Refining an antibody against a Bacteroidota DUF695 protein

The starting design is an antibody Fv that rests its heavy-chain CDR loops on a DUF695 domain-containing protein from Bacteroidota.

Target: MNQEKYAVDIDNTTQVYEFVSVGSKGAIQKLVQYTPLDENREFFNLGFGDKDPVSGKLNDLTVTNNGDTQKILATVADTVLHFTARYPDVWVFATGSTPARTRLYRMGITNHLNEIENKFEVLGLTNDGWQSFETGINYEAFLVKRKS

Starting design: VH: EVQLVESGAEVKKPGASVKVSCKASGYGFLLYIIHWVRQAPGQRLEWMGWIYPISDRTKYSQKFQDRVTITRDTSASTAYMELSSLRSEDTAIYYCARQRPKIKRKGGSESDWNIIYWGQGTLVTVSS VL: QSALTQPASVSGSPGQSITISCTGTSSDVENLKYVSWFQQHPGKAPKLMLYDVSKRASGVSSRFSGSKSGNTASLTISGLQAEDEADYYCSSFDSNNEWVFGGGTKLTVL

Structure prediction before any mutation:
């Protein structure tokens, strides 16, 4: 009910997640991609956005206005749960390509914070460095990792 | 093993620019600050600036801010320092150094994570 | 415009203890709570010996210890050995996150 989310197609590596957003602008193909940020694969980037219908590549430069923001955020959060269950010792890094996308991630974390903090350590990046996530603070980026 | 491997020695004329690279391995490149520090022959260590690769933020020493540019290539785990308008007094060994960033946790405990690893240094000689 | 002041040189005999001081201005260096100490042999990169005032880096002998009182940090080397002969630098990070170095101290083992 308050956890409504889209059905997600998952690739063989559990790193690529696809779903279709359905709303006021019709059907929009969405993509969540986890890509390594270091040679030891200790850090992964969470990429989220629209799937280009011709190239199949991620477009993370726009915010979809399909009227389904909470459903999308719940779906993306579910991919984090799924990915980190397969790869429990990694950090997931998320930042928006725009300030609007960064605020979207903050909103998603804030809306589900009690649930997230049971399973994850959540850090936010400020001008003074990384700190534990607190509601009401603007962050430039986020890191999450499953608690041992 | 944490390693910072810098590019080879360079000889430059006054007025030229130099770009030194620092290739990182053995750790998560994006999450650690890279400093650039130089040491002229027989002189003290002199901080030039830092980059935080995850955000691409930089900070420059007031002395160097008009001539130094620090950049990174995240896909290559490499930081760069470029110094322009070279003078003979810029002859020095240029080091990169990695620092763990401060992490402030709930409950007020601050990280005491000032563990610093140095590159081998790059000699830049500026002569006519 | 922060500065850390070190003596230019100190000396000691094998087996003795010596202390190198590092003094900052009280307003610029946050009472030295993030002091690090580096050893530099000629022609080599600096090597981290101590961080956060008193914590030893991995592989550093317990002969090296650190402390602070007020605006002065100290590096103490006990059981002085010939290989301890080097330059020693203190450093800290000021309130603007700028890395501040002392002028260095040449340790001579006689």
């Amino acid at each position: 009910m308050n956890q409504e989310k889209y059905a997600v197609d998952i690739d063989n590596t559990t790193q690529v997640y696809e779903f279709v957003s359905v709303g006021s602008k019709g059907a929009i193909q969405k993509l969540v991609q986890y890509t390594p940020l270091d040679e030891n694969r200790e850090f992964f980037n969470l990429g989220f956005g629209d799937k280009d219908p011709v190239s199949g590549k991620l477009n993370d430069l726009t915010v979809t206005n399909n009227g389904d923001t909470q459903k999308i955020l719940a779906t993306v959060a579910d991919t984090v749960l799924h990915f980190t269950a397969r790869y429990p010792d990694v950090w997931v890094f998320a930042t928006g390509s725009t300030p609007a996308r960064t605020r979207l991630y903050r909103m998603g974390i804030t809306n589900h914070l009690n649930e997230i903090e049971n399973k994850f350590e959540v850090l936010g990046l400020t001008n003074d460095g990384w700190q534990s996530f607190e509601t009401g603070i603007n962050y430039e980026a986020f890191l999450v990792k499953r608690k041992s | 093993e944490v390693q910072l491997v810098e590019s080879g020695a360079e000889v430059k004329k006054p007025g030229a620019s130099v770009k030194v690279s620092c290739k990182a391995s053995g750790y998560g490149f994006l999450l650690y600050i890279i400093h650039w520090v130089r040491q002229a022959p027989g002189q003290r260590l002199e901080w030039m600036g830092w980059i935080y690769p995850i955000s691409d933020r930089t900070k420059y020493s007031q002395k160097f801010q008009d001539r130094v540019t620090i950049t990174r290539d995240t896909s290559a785990s490499t930081a760069y320092m470029e110094l322009s308008s070279l003078r003979s007094e810029d002859t020095a060994i240029y080091y990169c150094a990695r620092q763990r960033p401060k992490i402030k946790r709930k409950g007020g405990s601050e990280s005491d994570w000032n563990i610093i690893y140095w590159g081998q240094g790059t000699l830049v000689t500026v002569s006519s | 415009q922060s500065a850390l002041t070190q003596p230019a040189s100190v000396s000691g005999s094998p087996g003795q203890s010596i202390t190198i001081s590092c003094t900052g201005t009280s307003s610029d260096v946050e009472n030295l709570k993030y002091v690090s100490w580096f050893q530099q042999h000629p022609g080599k990169a600096p090597k981290l010996m101590l961080y956060d005032v008193s914590k030893r880096a991995s592989g550093v002998s317990s002969r090296f210890s650190g402390s602070k009182s007020g605006n002065t940090a100290s590096l103490t080397i006990s059981g002085l050995q010939a290989e301890d002969e080097a330059d020693y630098y203190c450093s800290s990070f000021d309130s603007n996150n700028e890395w501040v170095f002392g002028g260095g101290t040449k340790l001579t083992v006689l």

All structures and binding effects described here are computed, and none has been measured in a laboratory. The prefixes H: and L: denote the antibody's heavy and light chains, and residues without a prefix belong to the target. Numbering runs sequentially along each chain.

In CDR-H1, H:L30 lies against L37, and H:L31 against F43 and L143. In CDR-H2, H:Y52 touches L125 and hydrogen-bonds to W130, H:I54 meets F93 and W130, and H:R57 pairs with E140 while bonding to the backbone of T126 and N127. In CDR-H3, H:I103 rests on W130, H:K104 makes backbone hydrogen bonds with W130 and S132, and H:R105 and H:K106 form salt bridges with E121 and E117, respectively. Each new design is made from, and compared with, the best so far, called the template.

The first replacement is H:L31F, at the leucine touching F43 and L143. Predicted binding is greatly improved, and this design becomes the template. The phenylalanine keeps both neighbors and also reaches L37 and F93, so its flat ring probably fills this nonpolar patch more completely. Meanwhile, H:R57 trades its hydrogen bonds to the target backbone for one to the N127 side chain.

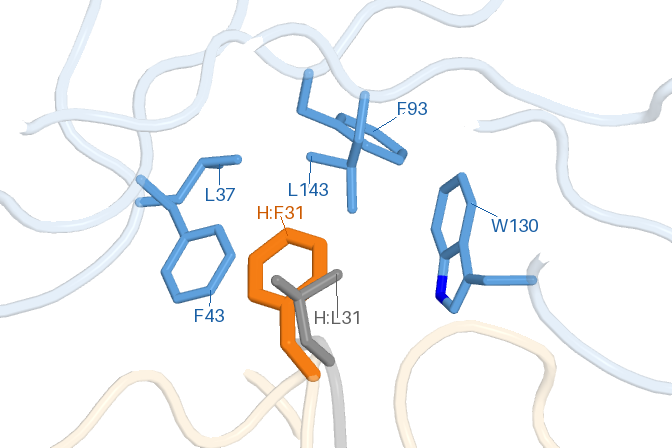
H:L31F, with the old side chain in gray, the new one in orange, and target residues L37, F43, F93, W130 and L143 in blue. Here and below, any dashes link polar atoms that lie close in one sampled model; the text counts only contacts that most of the models share.

H:F31L + H:I103F restores that leucine and puts a ring in place of the isoleucine, which in the template touches L123 and W130. The design comes out far behind in the prediction. No reliable pose emerges, so its contacts cannot be read. Undoing the earlier gain plausibly contributes, but the effect of H:I103F cannot be separated.

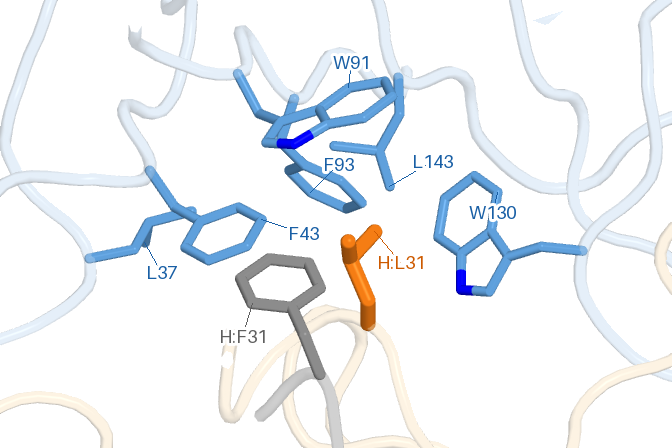
H:F31L beside L37, F43, W91, F93, W130 and L143.

H:I103M changes only the isoleucine against L123 and W130. The result is expected to be a much weaker binder. Methionine touches the same residues, so the contacts do not explain the loss. Perhaps its flexible chain costs more to hold in place than the stiffer isoleucine.

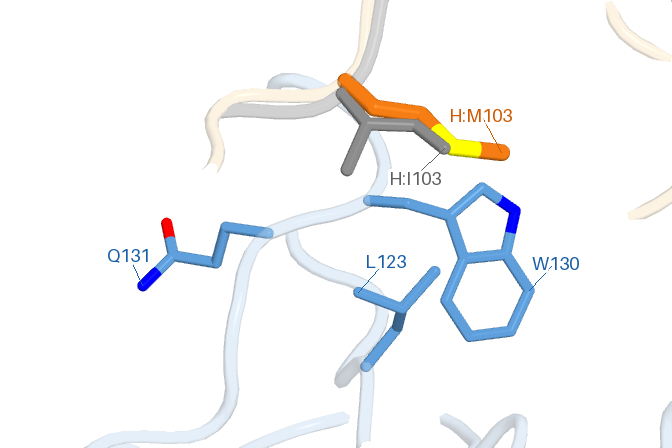
H:I103M with L123, W130 and Q131.

H:I103L offers L123 and W130 an isomer of the same isoleucine. Predicted binding is reduced. Leucine keeps those contacts and adds Q131, while H:P101 and the H:K102 backbone engage W130. Extra contacts need not mean a better fit: isoleucine branches next to the backbone, which may suit a loop lying extended along a target strand.

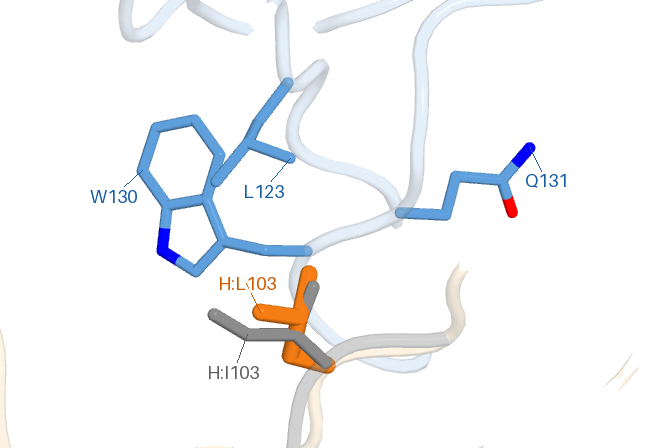
H:I103L next to L123, W130 and Q131.

H:R57S shortens the arginine that bonds to N127 and forms a salt bridge with E140. This design comes out behind in the prediction. Serine makes no lasting contact with the target, probably because it lacks both the reach and the positive charge that let arginine meet the glutamate.

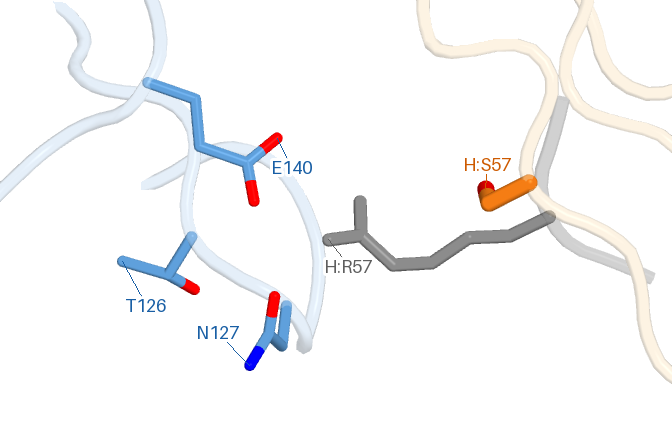
H:R57S with T126, N127 and E140.

H:F31W + H:K104H enlarges the ring among L37, F43, F93 and L143, and replaces the lysine whose side chain lies on Q131. A weaker binder is expected. The pose shifts, and tryptophan gains W130 but leaves L37 and F93, perhaps because it is too bulky. Histidine loses Q131 but retains the bonds to W130 and S132, which use only backbone atoms. Either replacement could be responsible.

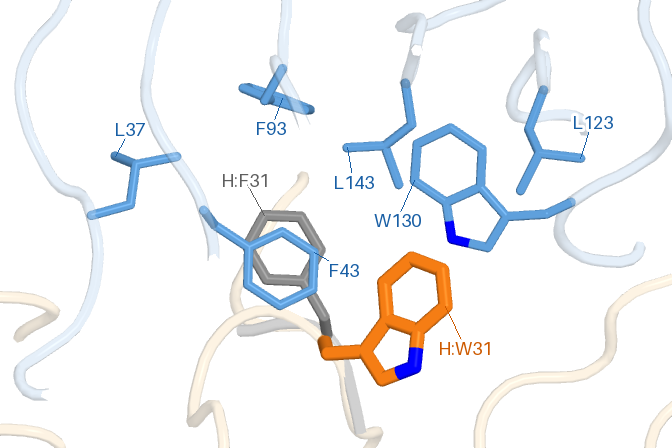
H:F31W among L37, F43, F93, L123, W130 and L143.

H:F31D puts a short, acidic side chain in place of the same ring. Predicted binding is reduced. The antibody shifts, and aspartate touches only F43. It covers less of the patch, and nonpolar neighbors probably offer little compensation for stripping water from its charge.

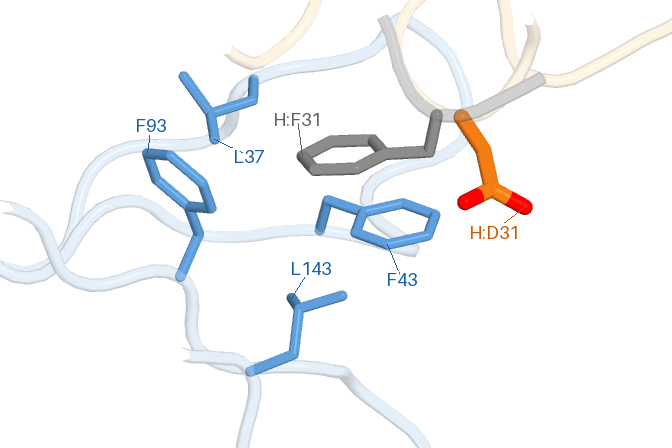
H:F31D with L37, F43, F93 and L143.

H:Y32W + H:R105T replaces a tyrosine that grazes E42 and the arginine paired with E121. The prediction puts this design far behind. Tryptophan bonds to the L37 backbone and rests on D38, while threonine touches W91 and E121 without forming a salt bridge. The lost charge pair is a plausible cause, though neither replacement is tested alone.

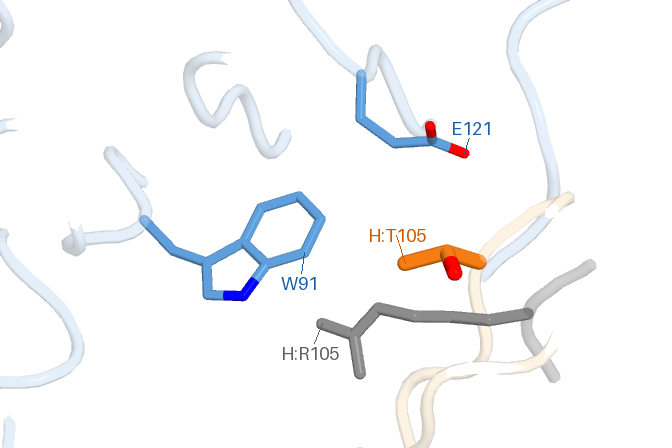
H:R105T near W91 and E121, with the old binder overlaid on the new pose.

H:F31Y adds a hydroxyl to the ring that contacts L37, F43, F93 and L143. Predicted binding is sharply reduced. Tyrosine keeps all these neighbors; elsewhere, a hydrogen bond from the H:G26 backbone to N40 disappears and contacts with L125 and W130 appear. This hardly explains so large a loss, but burying a hydroxyl without a bonding partner might.

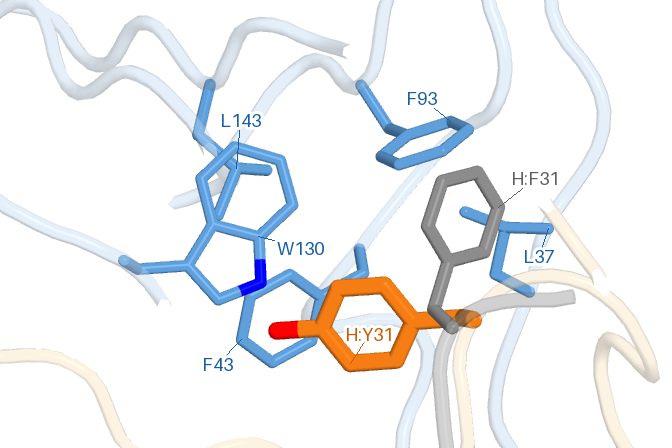
H:F31Y among L37, F43, F93, W130 and L143, with the old binder overlaid on the new pose.

H:K106Q replaces the lysine that pairs with E117, lies against S132 and bonds to that serine through its backbone. The design is expected to be a weaker binder. Glutamine only brushes S132 and E134. It is long and polar but neutral, which suggests that the charge helps hold this part of the loop against the target.

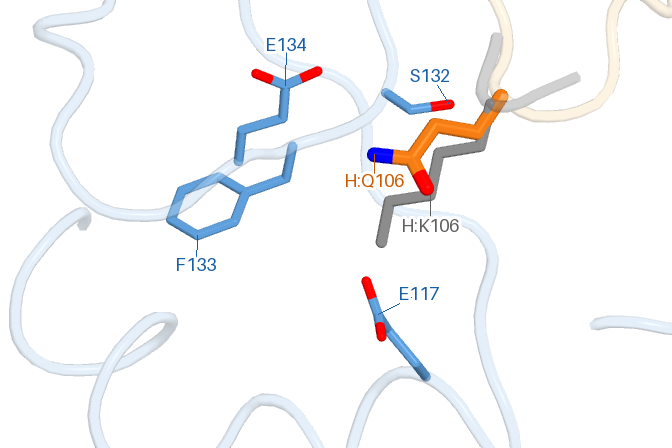
H:K106Q with E117, S132, F133 and E134.

H:G26I gives a side chain to the glycine whose backbone bonds to N40. It comes out behind in the prediction. Isoleucine finds no stable partner and the pose shifts: H:Y27 and H:Y32 gain contacts, but H:F31 loses L143 and H:R57 loses its bond to N127. Glycine may permit a loop shape that isoleucine resists.

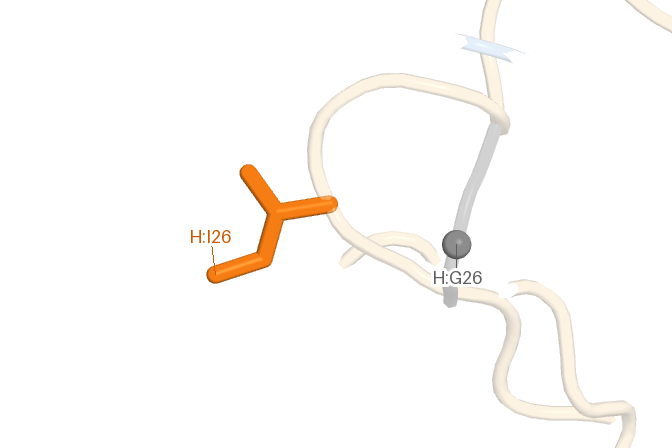
H:G26I, with the old binder overlaid on the new pose and no target residue near enough to draw.

H:F31V + H:R105H alters both the ring in the nonpolar patch and the arginine paired with E121. A much weaker binder is predicted. In a shifted pose, the small valine reaches only F43, and histidine, shorter than arginine and mostly uncharged, merely skims S132. Packing and a salt bridge are lost together, so their shares are unknown.

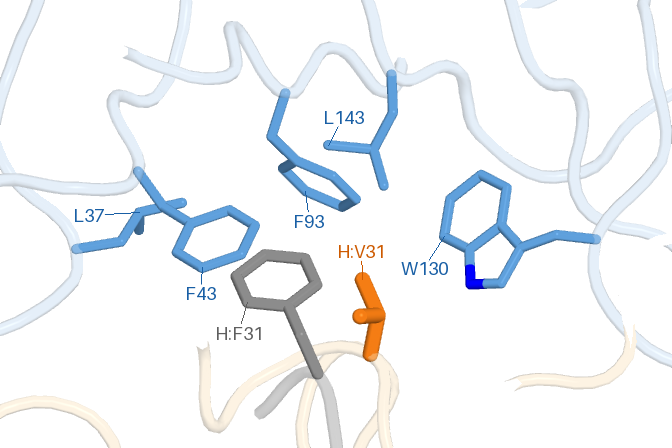
H:F31V beside L37, F43, F93, W130 and L143.

H:F31R brings a long, basic side chain to the site among L37, F43, F93 and L143. Predicted binding is reduced. The pose shifts, and arginine keeps only F43 while forming a salt bridge with E42, which apparently does not repay the lost packing. The contacts leave unexplained why charged residues cost less here than tyrosine does.

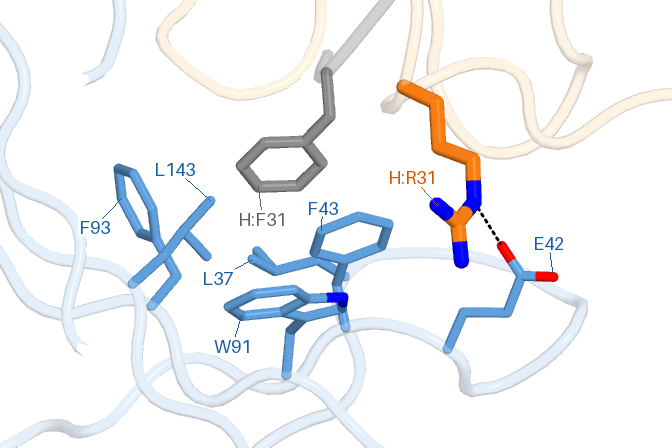
H:F31R with L37, E42, F43, W91, F93 and L143.

H:S55N lengthens a CDR-H2 serine that has no persistent target contact. The design comes out ahead in the prediction and becomes the template, carrying H:L31F with it. Asparagine hydrogen-bonds to E140, already the partner of H:R57. Its amide seems to span a gap that serine cannot.

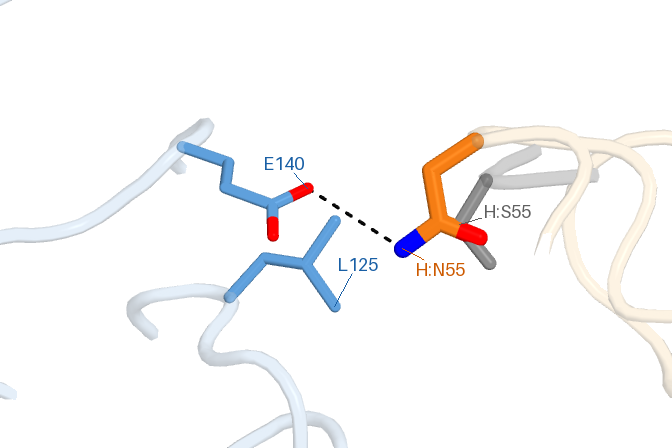
H:S55N near L125 and E140.

H:N55Y exchanges the amide bonded to E140 for an aromatic ring. Predicted binding is greatly reduced. Tyrosine lies against L125 and the hydrogen bond is gone, suggesting that a compact donor aimed at the glutamate is worth more here than added bulk.

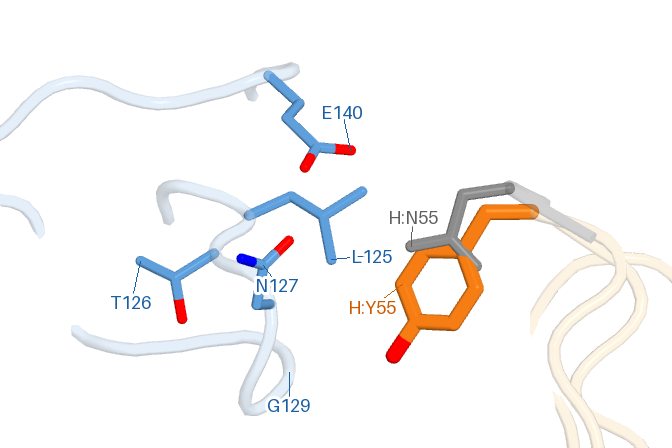
H:N55Y with L125, T126, N127, G129 and E140.

H:G28A + H:R100P replaces a glycine that lightly touches D38, E42 and F43, and an arginine with no lasting target contact. This design is expected to be a stronger binder and becomes the template. Alanine settles against D38 and F43, and H:L30 against L37. Proline makes no stable contact itself, but H:P101 and the H:K102 backbone now engage W130, while packing of H:Y52 on W130 and H:K104 on Q131 is lost. The methyl group may fill a small gap and proline may stiffen CDR-H3, but neither can be credited alone.

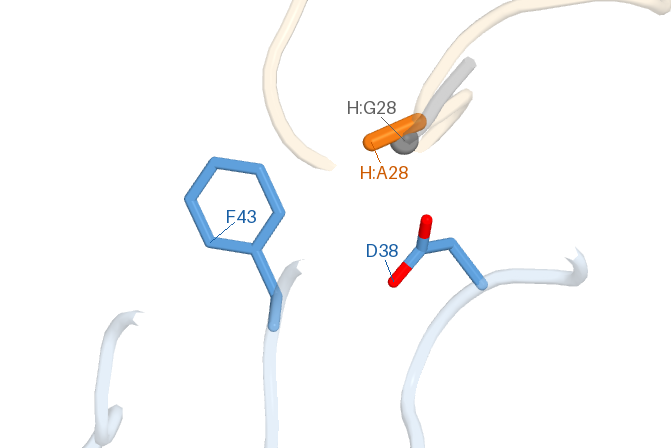
H:G28A beside D38 and F43.

The best design overall carries H:G28A + H:L31F + H:S55N + H:R100P. Its interface is confidently modelled, and its predicted binding is greatly improved over the start.

Final design: VH: EVQLVESGAEVKKPGASVKVSCKASGYAFLFYIIHWVRQAPGQRLEWMGWIYPINDRTKYSQKFQDRVTITRDTSASTAYMELSSLRSEDTAIYYCARQPPKIKRKGGSESDWNIIYWGQGTLVTVSS VL: QSALTQPASVSGSPGQSITISCTGTSSDVENLKYVSWFQQHPGKAPKLMLYDVSKRASGVSSRFSGSKSGNTASLTISGLQAEDEADYYCSSFDSNNEWVFGGGTKLTVL

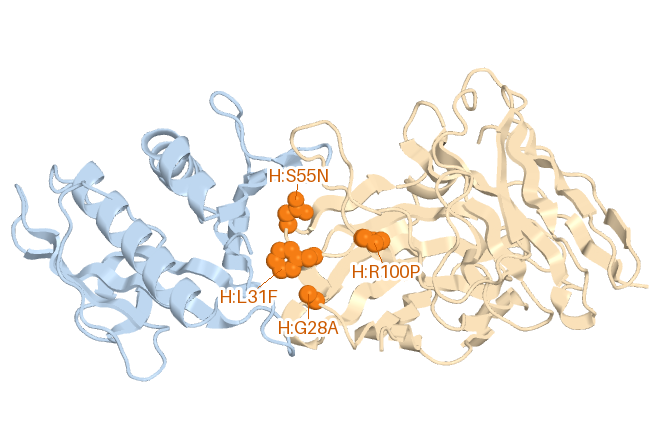
The final complex, with the target in pale blue, the binder in pale orange and the side chains that differ from the start as orange spheres.

Against this target, the predictions favor phenylalanine at heavy-chain position 31, fitted among L37, F43, F93 and L143, and isoleucine at position 103, against L123 and W130. Around these nonpolar contacts they favor an amide donor, H:N55, facing E140, and long, positive side chains reaching the target's glutamates: H:R57 to E140, H:K106 to E117 and, with less direct evidence, H:R105 to E121. The best model also pairs the CDR-H3 backbone with W130 and S132, keeps H:G26, and includes H:A28 and H:P100, which are supported only as a pair.

The predictions argue against smaller, charged or hydroxyl-bearing substitutes for H:F31, methionine or leucine in place of H:I103, a bulky ring in place of H:N55, and removal of the salt bridges. They favor a close match of shape and chemistry at each site over simply touching more of the target.